Scientist: Which surface does the nanobody cover on the target, the DUF2185 domain-containing protein from the Terrabacteria group?

Colleague: A mixed one: strands, loops and a short helical stretch, with greasy side chains, some polar ones and a few acids. None of these nanobodies has been made or assayed; the structures and the binding outcomes are all computed.

Scientist: Here are the two chains, each numbered sequentially from its first residue.

Target: MEINKEWKFNDVENTAVFTTMQVINEDMPILYVSHDEEDGAWQFHHGENINIEDAMIVSLAHMVYLDGTLTQLVDLPLGWIATRKSINDSWKKERK

Starting nanobody: EVQLLESGGGLVQPGGSLRLSCAASGRSIVFFRMAWFRQAPGKERELVSEIYINGRENYADSVKGRFTISRDNSKNTLYLQMNSLKPEDTAVYYCNARLSFGGQTLDYWGQGTLVTVSS

Structure prediction before any mutation:
Amino acid sequence: MEINKEWKFNDVENTAVFTTMQVINEDMPILYVSHDEEDGAWQFHHGENINIEDAMIVSLAHMVYLDGTLTQLVDLPLGWIATRKSINDSWKKERK
Amino acid sequence: EVQLLESGGGLVQPGGSLRLSCAASGRSIVFFRMAWFRQAPGKERELVSEIYINGRENYADSVKGRFTISRDNSKNTLYLQMNSLKPEDTAVYYCNARLSFGGQTLDYWGQGTLVTVSS
């Protein structure tokens, strides 16, 4: 019996994506997502005071496991961002 | 601080092969879009190939099917396998590492390695 949900992103599950140690190690909420036009990369982070030294690489599947609301962003176009004020707010999508 | 050191250039006959290496130090290349550029005498520098953190690869039309970019994260090294070399591939080849994150951009270049394709 399959217990896994259907994978919804066009990118494969093990696609390398950016996040921050604050999201991974300190359980900070994901409040900012970008789908970058230059390289097609996804970035997921806590939204403020982002330091390049805190960057982490994880799988896309890991991020979706941490926060299922990320599947609402599967159609986020290249060059766009999605932000929210808290995990309880809706994503606001806009061109970067 | 990231330092990039290219090697593997040299003189080769048309139709031959070379493998370029770019050894990185300072930071892991896993965080960077890595690329090879080349500059022939009297010409502007041009992108040859690039590989992104998500594994996506890109190639200039002039090298598609002949060149292969790859990286070995355990050795912190970027490679360019160049097959079926032509005189027009003669250039200084440069390694480039770029990271854009959190509104910041880091951009590092190697010193270059000369590839000469000649009879």

Scientist: That nanobody is the first parent sequence. Does F31E/I53D bring about stronger predicted binding?

Colleague: No, predicted binding weakens by a wide margin. In the parent sequence, F31 in CDR1 packs against the target's A55, M56 and I57, and I53 in CDR2 against its F18. E31 keeps I57 and reaches F18, while D53 stays on F18 but brings a negative charge close to the target's D39. Acids probably suit this greasy, partly acidic patch poorly, though the round can't separate the two mutations. The parent sequence stays.

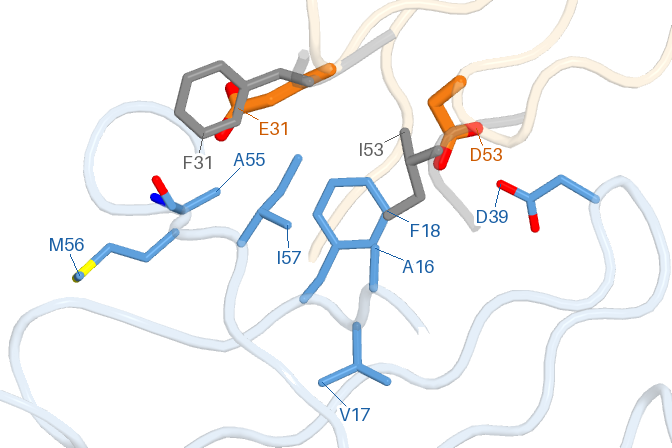
Close-up of F31E/I53D with target residues F18, D39, A55, M56 and I57; the old side chains are gray, the new ones orange and the target's residues blue. Each close-up shows one of several predicted models, with close polar atoms joined by dashes; the text follows the consensus of the predictions, so the two can differ.

Scientist: Briefly: F101K and predicted binding?

Colleague: Impairs it severely, by prediction. F101 in CDR3 packs on the target's F18, T20, Q43, I50, I52 and A55. K101 has no reliable modelled position, so its contacts can't be read. A charged lysine is probably a poor stand-in for a large aromatic among mostly nonpolar neighbours. The parent sequence is unchanged.

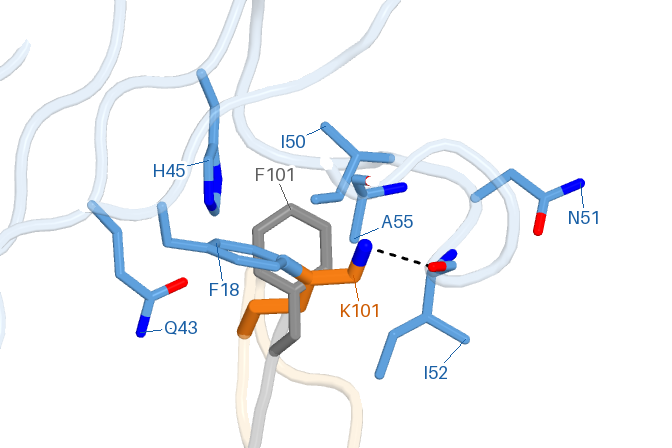
Close-up of F101K with target residues F18, Q43, H45, I50, I52 and A55.

Scientist: Is the L106P variant predicted to be the better binder here?

Colleague: No, predicted worse. L106, late in CDR3, rests on the target's I52, and so does P106. The listed contacts therefore don't explain the drop; proline's smaller side chain may simply cover less. L106 stays.

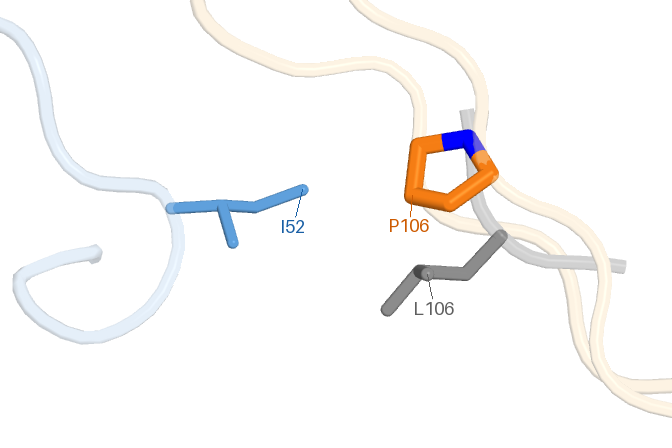
Close-up of L106P beside target residue I52.

Scientist: Can you tell me whether R56K/G102H improves or worsens predicted binding to the target?

Colleague: Neither; the prediction looks neutral. R56 in CDR2 packs on the target's D39, which K56 only grazes. G102 in CDR3 just brushes Q43 and I50, whereas H102 packs on the target's Y32, H45 and I50, hydrogen-bonds to H45, and makes a backbone hydrogen bond to Q43. Meanwhile the binder's F31 loses A55. Gains and losses may cancel. Neither mutation is carried forward.

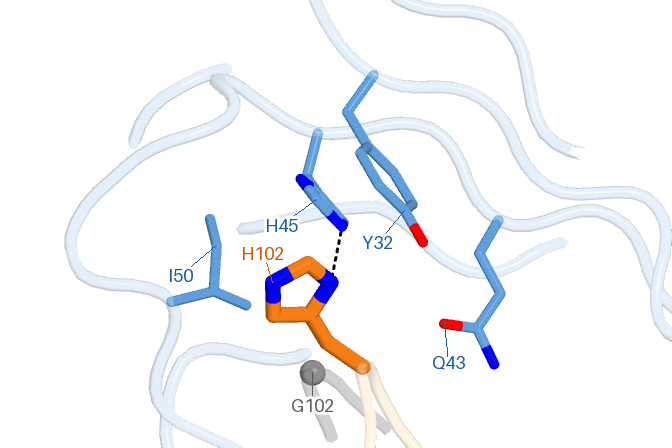
Close-up of G102H with target residues Y32, Q43, H45 and I50.

Scientist: Does R56L/F101T bring about stronger predicted binding than the parent sequence has?

Colleague: No, it is predicted to bind far more weakly. L56 only skims D39. T101 hydrogen-bonds to the target's Q43 and H45 but packs on I50 alone, giving up the rest of F101's broad contact. R27 gains packing on I52, and I53 loses F18. The likeliest reason is the loss of the large aromatic at 101, though R56L came along with it. The parent sequence stands.

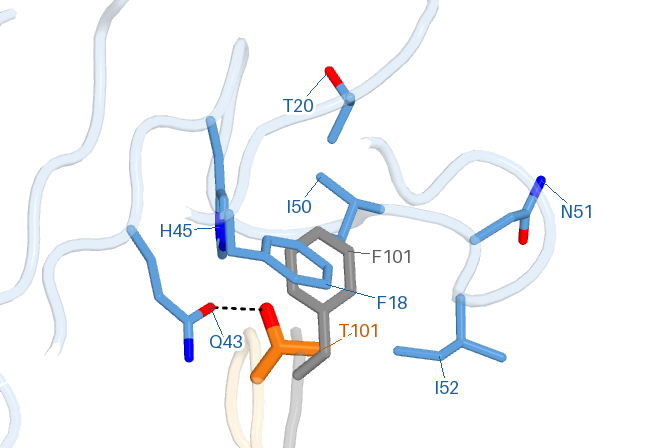
Close-up of F101T with target residues F18, T20, Q43, H45, I50 and I52.

Scientist: Briefly: L99G and predicted binding?

Colleague: Impairs it, with a large predicted loss. L99 in CDR3 packs on the target's F18 and I52. The model gives no dependable placement for G99, but glycine has no side chain to fill that greasy spot, which is a reasonable explanation. L99 is kept.

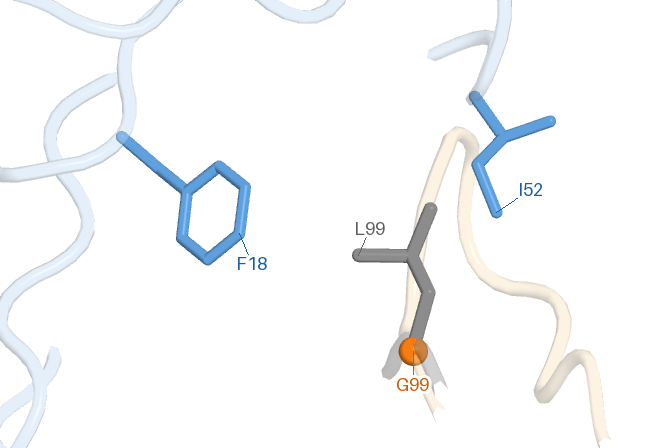
Close-up of L99G, with the variant laid onto the earlier design's pose, near target residues F18 and I52.

Scientist: Is the Y52F/R56V variant predicted to be the better binder here?

Colleague: No, predicted comparable. Y52 in CDR2 packs on the target's D39; F52 packs on D39 and E38. V56 has no lasting contact with the target, and F31 again loses A55. Perhaps R56's hold on D39 contributes little, at least when F52 is present. The parent sequence remains as it was.

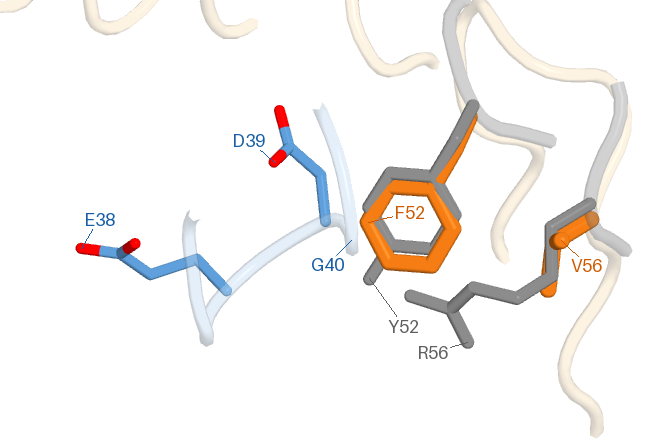
Close-up of Y52F/R56V with target residues E38, D39 and G40.

Scientist: Can you tell me whether F31R/G102A improves or worsens predicted binding to the target?

Colleague: It improves it, by prediction. R31 trades F31's packing on A55 and M56 for side-chain hydrogen bonds to the backbone of the target's E53 and A55, and keeps I57. A102 packs on I50 and makes a backbone hydrogen bond to Q43. Elsewhere, R27 forms a salt bridge with E53, Y52 hydrogen-bonds to E38, and I53 reaches A16. The added polar contacts may explain the gain, but the round doesn't say which mutation matters. Both join the parent sequence.

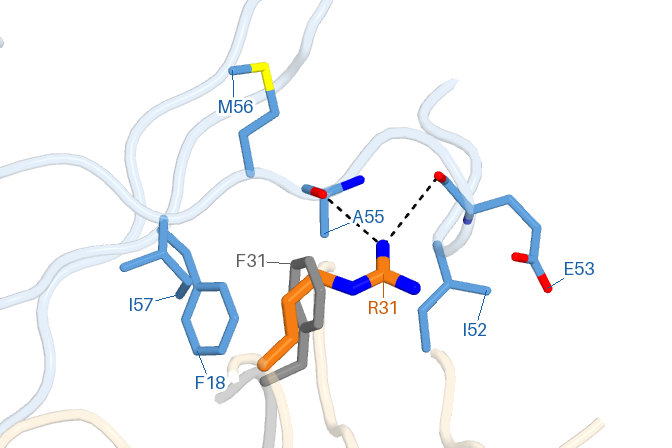
Close-up of F31R with target residues F18, I52, E53, A55, M56 and I57.

Scientist: Does Y52D/I53V bring about stronger predicted binding than the new parent sequence?

Colleague: Yes, stronger binding is predicted. Y52 had packed on the target's E38 and D39 and hydrogen-bonded to E38; D52 has no steady contact. V53 keeps I53's packing on F18 and I57 but drops A16. Next door, N54's side chain moves its hydrogen bond from the backbone of D39 to that of A16, and packs there too. F101 gains T19, while R98 loses a salt bridge with E38. With contacts both lost and gained, the cause stays unclear. Both mutations carry forward.

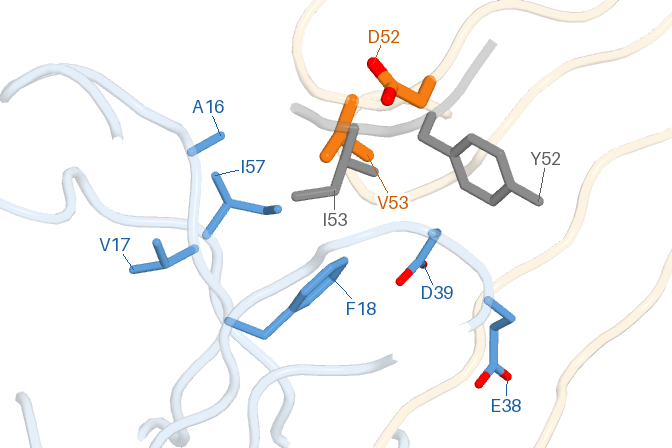
Close-up of Y52D/I53V with target residues A16, F18, E38, D39 and I57.

Scientist: Briefly: L106Y and predicted binding?

Colleague: Impairs it heavily, according to the predictions. Y106 still packs on the target's I52. R27 gains packing on I52, R31 gains A55, and R98 regains its salt bridge with E38, yet F101 loses T19, T20 and Q43. Tyrosine's extra bulk may disturb how F101 settles. L106 stays.

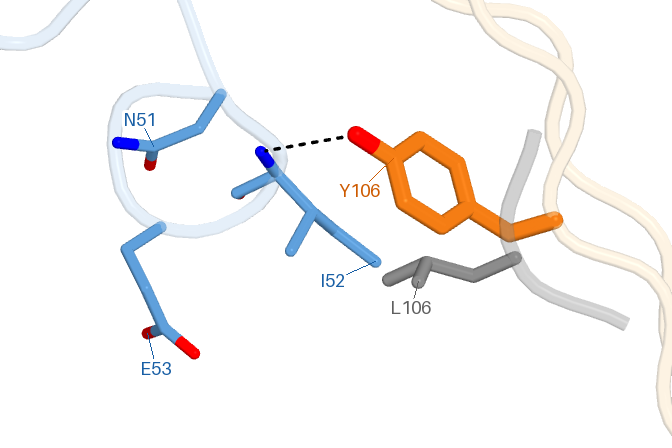
Close-up of L106Y with target residues N51, I52 and E53.

Scientist: Is the A102P variant predicted to be the better binder here?

Colleague: No, predicted much worse. A102 packs on the target's I50 and makes a backbone hydrogen bond to Q43. P102 packs on Y32 and H45 instead, and that hydrogen bond is gone, as is F101's packing on T19 and T20. Losing the backbone hydrogen bond is a likely part of the cost. A102 is retained.

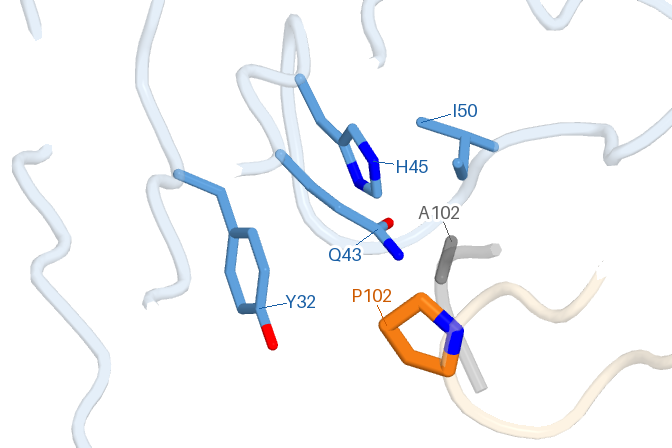
Close-up of A102P with target residues Y32, Q43, H45 and I50.

Scientist: Can you tell me whether T105I improves or worsens predicted binding to the target?

Colleague: Neither; it is predicted to be neutral. T105, in CDR3, only grazes the target's I52, and I105 does the same. A greasier side chain probably matters little where contact is this slight. The mutation isn't adopted.

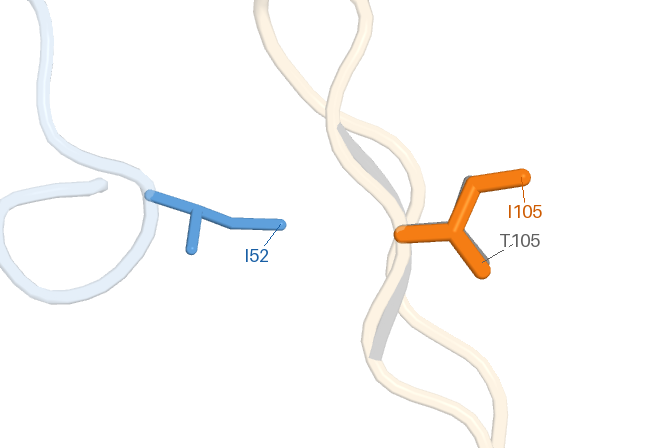
Close-up of T105I beside target residue I52.

Scientist: Does R56G/S100T bring about stronger predicted binding than the parent sequence has?

Colleague: No, predicted binding weakens. R56 here merely brushes the target's D11 and D39, and G56 has no steady contact. At 100, serine and threonine make the same backbone hydrogen bond to Q43. These contacts don't settle which mutation costs more, or why. The parent sequence holds.

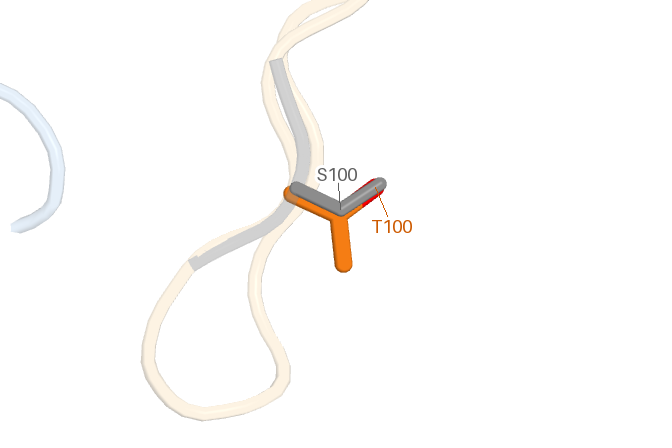
Close-up of S100T, with no target residue close enough to be drawn.

Scientist: Briefly: R27F and predicted binding?

Colleague: No effect, as far as the predictions show. R27 in CDR1 has a salt bridge with the target's E53, and F27 finds no lasting contact. However, R31's side chain gains a hydrogen bond to the backbone of I52, which may compensate. R27 stays.

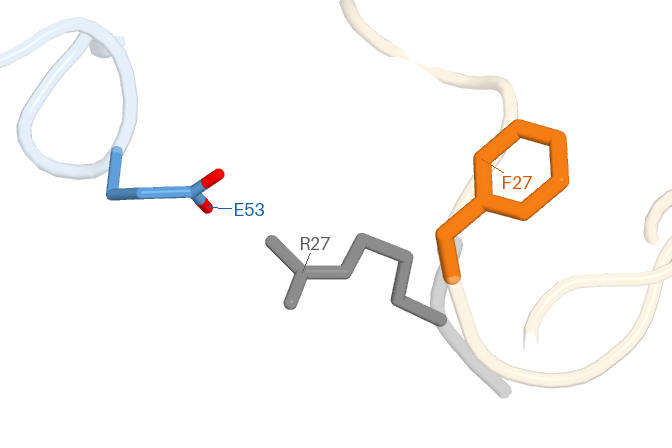
Close-up of R27F beside target residue E53.

Scientist: Is the Q104F/T105F variant predicted to be the better binder here?

Colleague: No, predicted far worse. Q104's side chain hydrogen-bonds to the backbone of the target's I50 and I52, and packs on I52. F104 packs on I50, N51 and I52 but can't make those hydrogen bonds. F105 has no steady contact. R31 gains A55, while F101 loses Q43 and H45. Losing Q104's polar hold is a plausible cause, though the mutations came as a pair. Neither is kept.

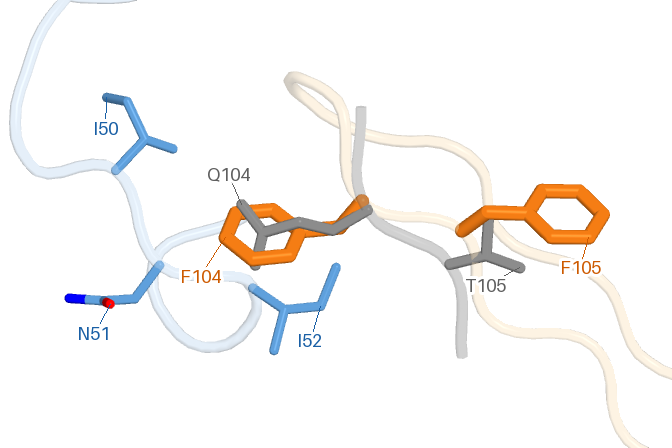
Close-up of Q104F/T105F with target residues I50, N51 and I52.

Scientist: Can you tell me whether V53P/L99I improves or worsens predicted binding to the target?

Colleague: It worsens it, by prediction. V53 packs on the target's F18 and I57; P53 only skims those and A16. I99 still packs on F18 and I52, as L99 does. The weakened contact at 53 may contribute, but the pair leaves that unproven. The parent sequence is unchanged.

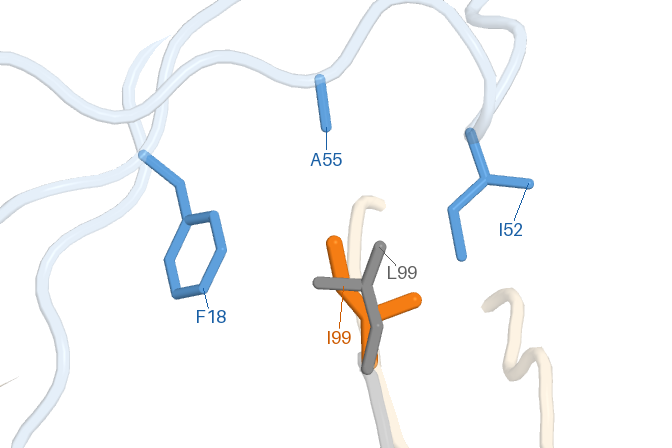
Close-up of L99I with target residues F18, I52 and A55.

Scientist: Does R31L/L99W bring about stronger predicted binding than the parent sequence has?

Colleague: No, predicted binding falls sharply. L31 packs on the target's F18 and I57 but gives up R31's hydrogen bond to the backbone of A55. W99 keeps F18 and I52 and adds A55. R98 gains a salt bridge with E38, and Q104 loses its hydrogen bond to the backbone of I52. Tryptophan may be too bulky for this spot, but the two mutations can't be told apart. R31 and L99 both stay.

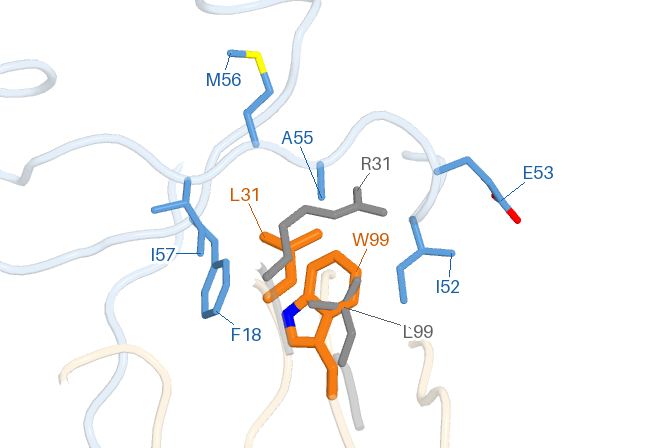
Close-up of R31L/L99W with target residues F18, I52, E53, A55, M56 and I57.

Scientist: Briefly: R31V and predicted binding?

Colleague: Improves it, by prediction. V31 packs on the target's M56 and I57, giving up R31's hydrogen bond to the backbone of A55; Q104 also loses its hydrogen bond to the backbone of I52. A compact, nonpolar side chain probably suits these greasy neighbours. As the only mutation in the round, R31V earns the credit and joins the parent sequence.

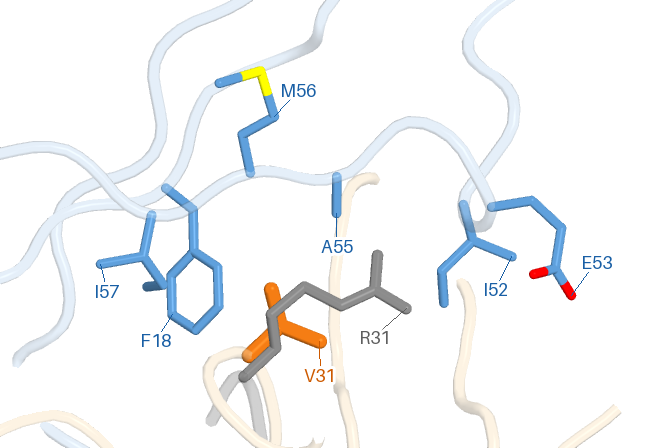
Close-up of R31V with target residues F18, I52, E53, A55, M56 and I57.

Scientist: Is the V30A/N54K variant predicted to be the better binder here?

Colleague: No, predicted far worse. V30 and A30 both just graze the target's I57. N54's side chain hydrogen-bonds to the backbone of A16 and packs on it; K54's hydrogen-bonds to the backbone of G40 instead. Losing the A16 contact may be what hurts, though V30A isn't ruled out. The parent sequence stays.

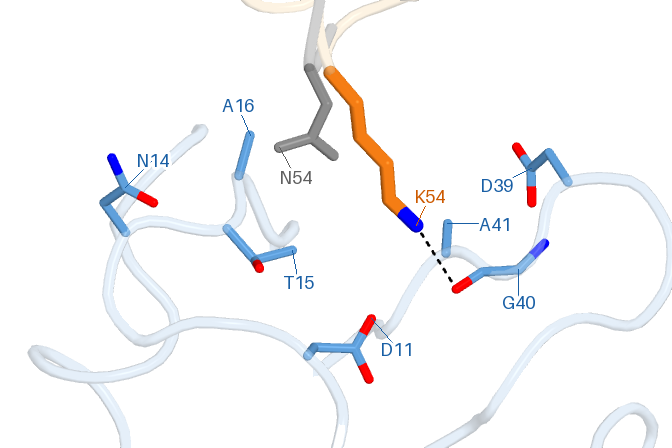
Close-up of N54K with target residues D11, T15, A16, D39 and G40.

Scientist: So which design is best overall?

Colleague: The parent sequence as it now stands, with F31V, Y52D, I53V and G102A relative to the start. It is predicted to bind far better than the starting nanobody.

Best design: EVQLLESGGGLVQPGGSLRLSCAASGRSIVVFRMAWFRQAPGKERELVSEIDVNGRENYADSVKGRFTISRDNSKNTLYLQMNSLKPEDTAVYYCNARLSFAGQTLDYWGQGTLVTVSS

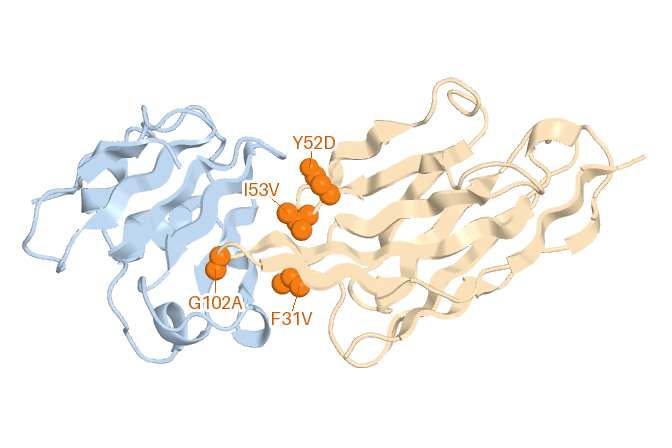
The whole final complex, with the target pale blue, the binder pale orange, and the side chains that differ from the start as orange spheres.

Scientist: What does this target want from a binder?

Colleague: The predictions favor a greasy CDR3 core. Position 101 needs a large aromatic to cover the target's F18, I50, I52 and A55; lysine alone is ruinous there. Position 99 wants leucine on F18 and I52: glycine fails alone, while isoleucine and tryptophan fail only in pairs. Position 106 wants leucine on I52, since proline and tyrosine each do worse alone.

Around that core, small alanine suits 102, where proline is costly and histidine, paired with R56K, is neutral. Glutamine at 104 and asparagine at 54 appear useful for gripping the target's backbone, though both were tested only in pairs.

In CDR1 and CDR2, compact valine fits 31 and 53, near I57. At 31 it beats arginine directly; at 53 it arrived with Y52D. Avoid acids at these two positions, with the caution that they were tried together. Positions 27 and 105 look tolerant of the single changes tried, and 56 has no clear preference.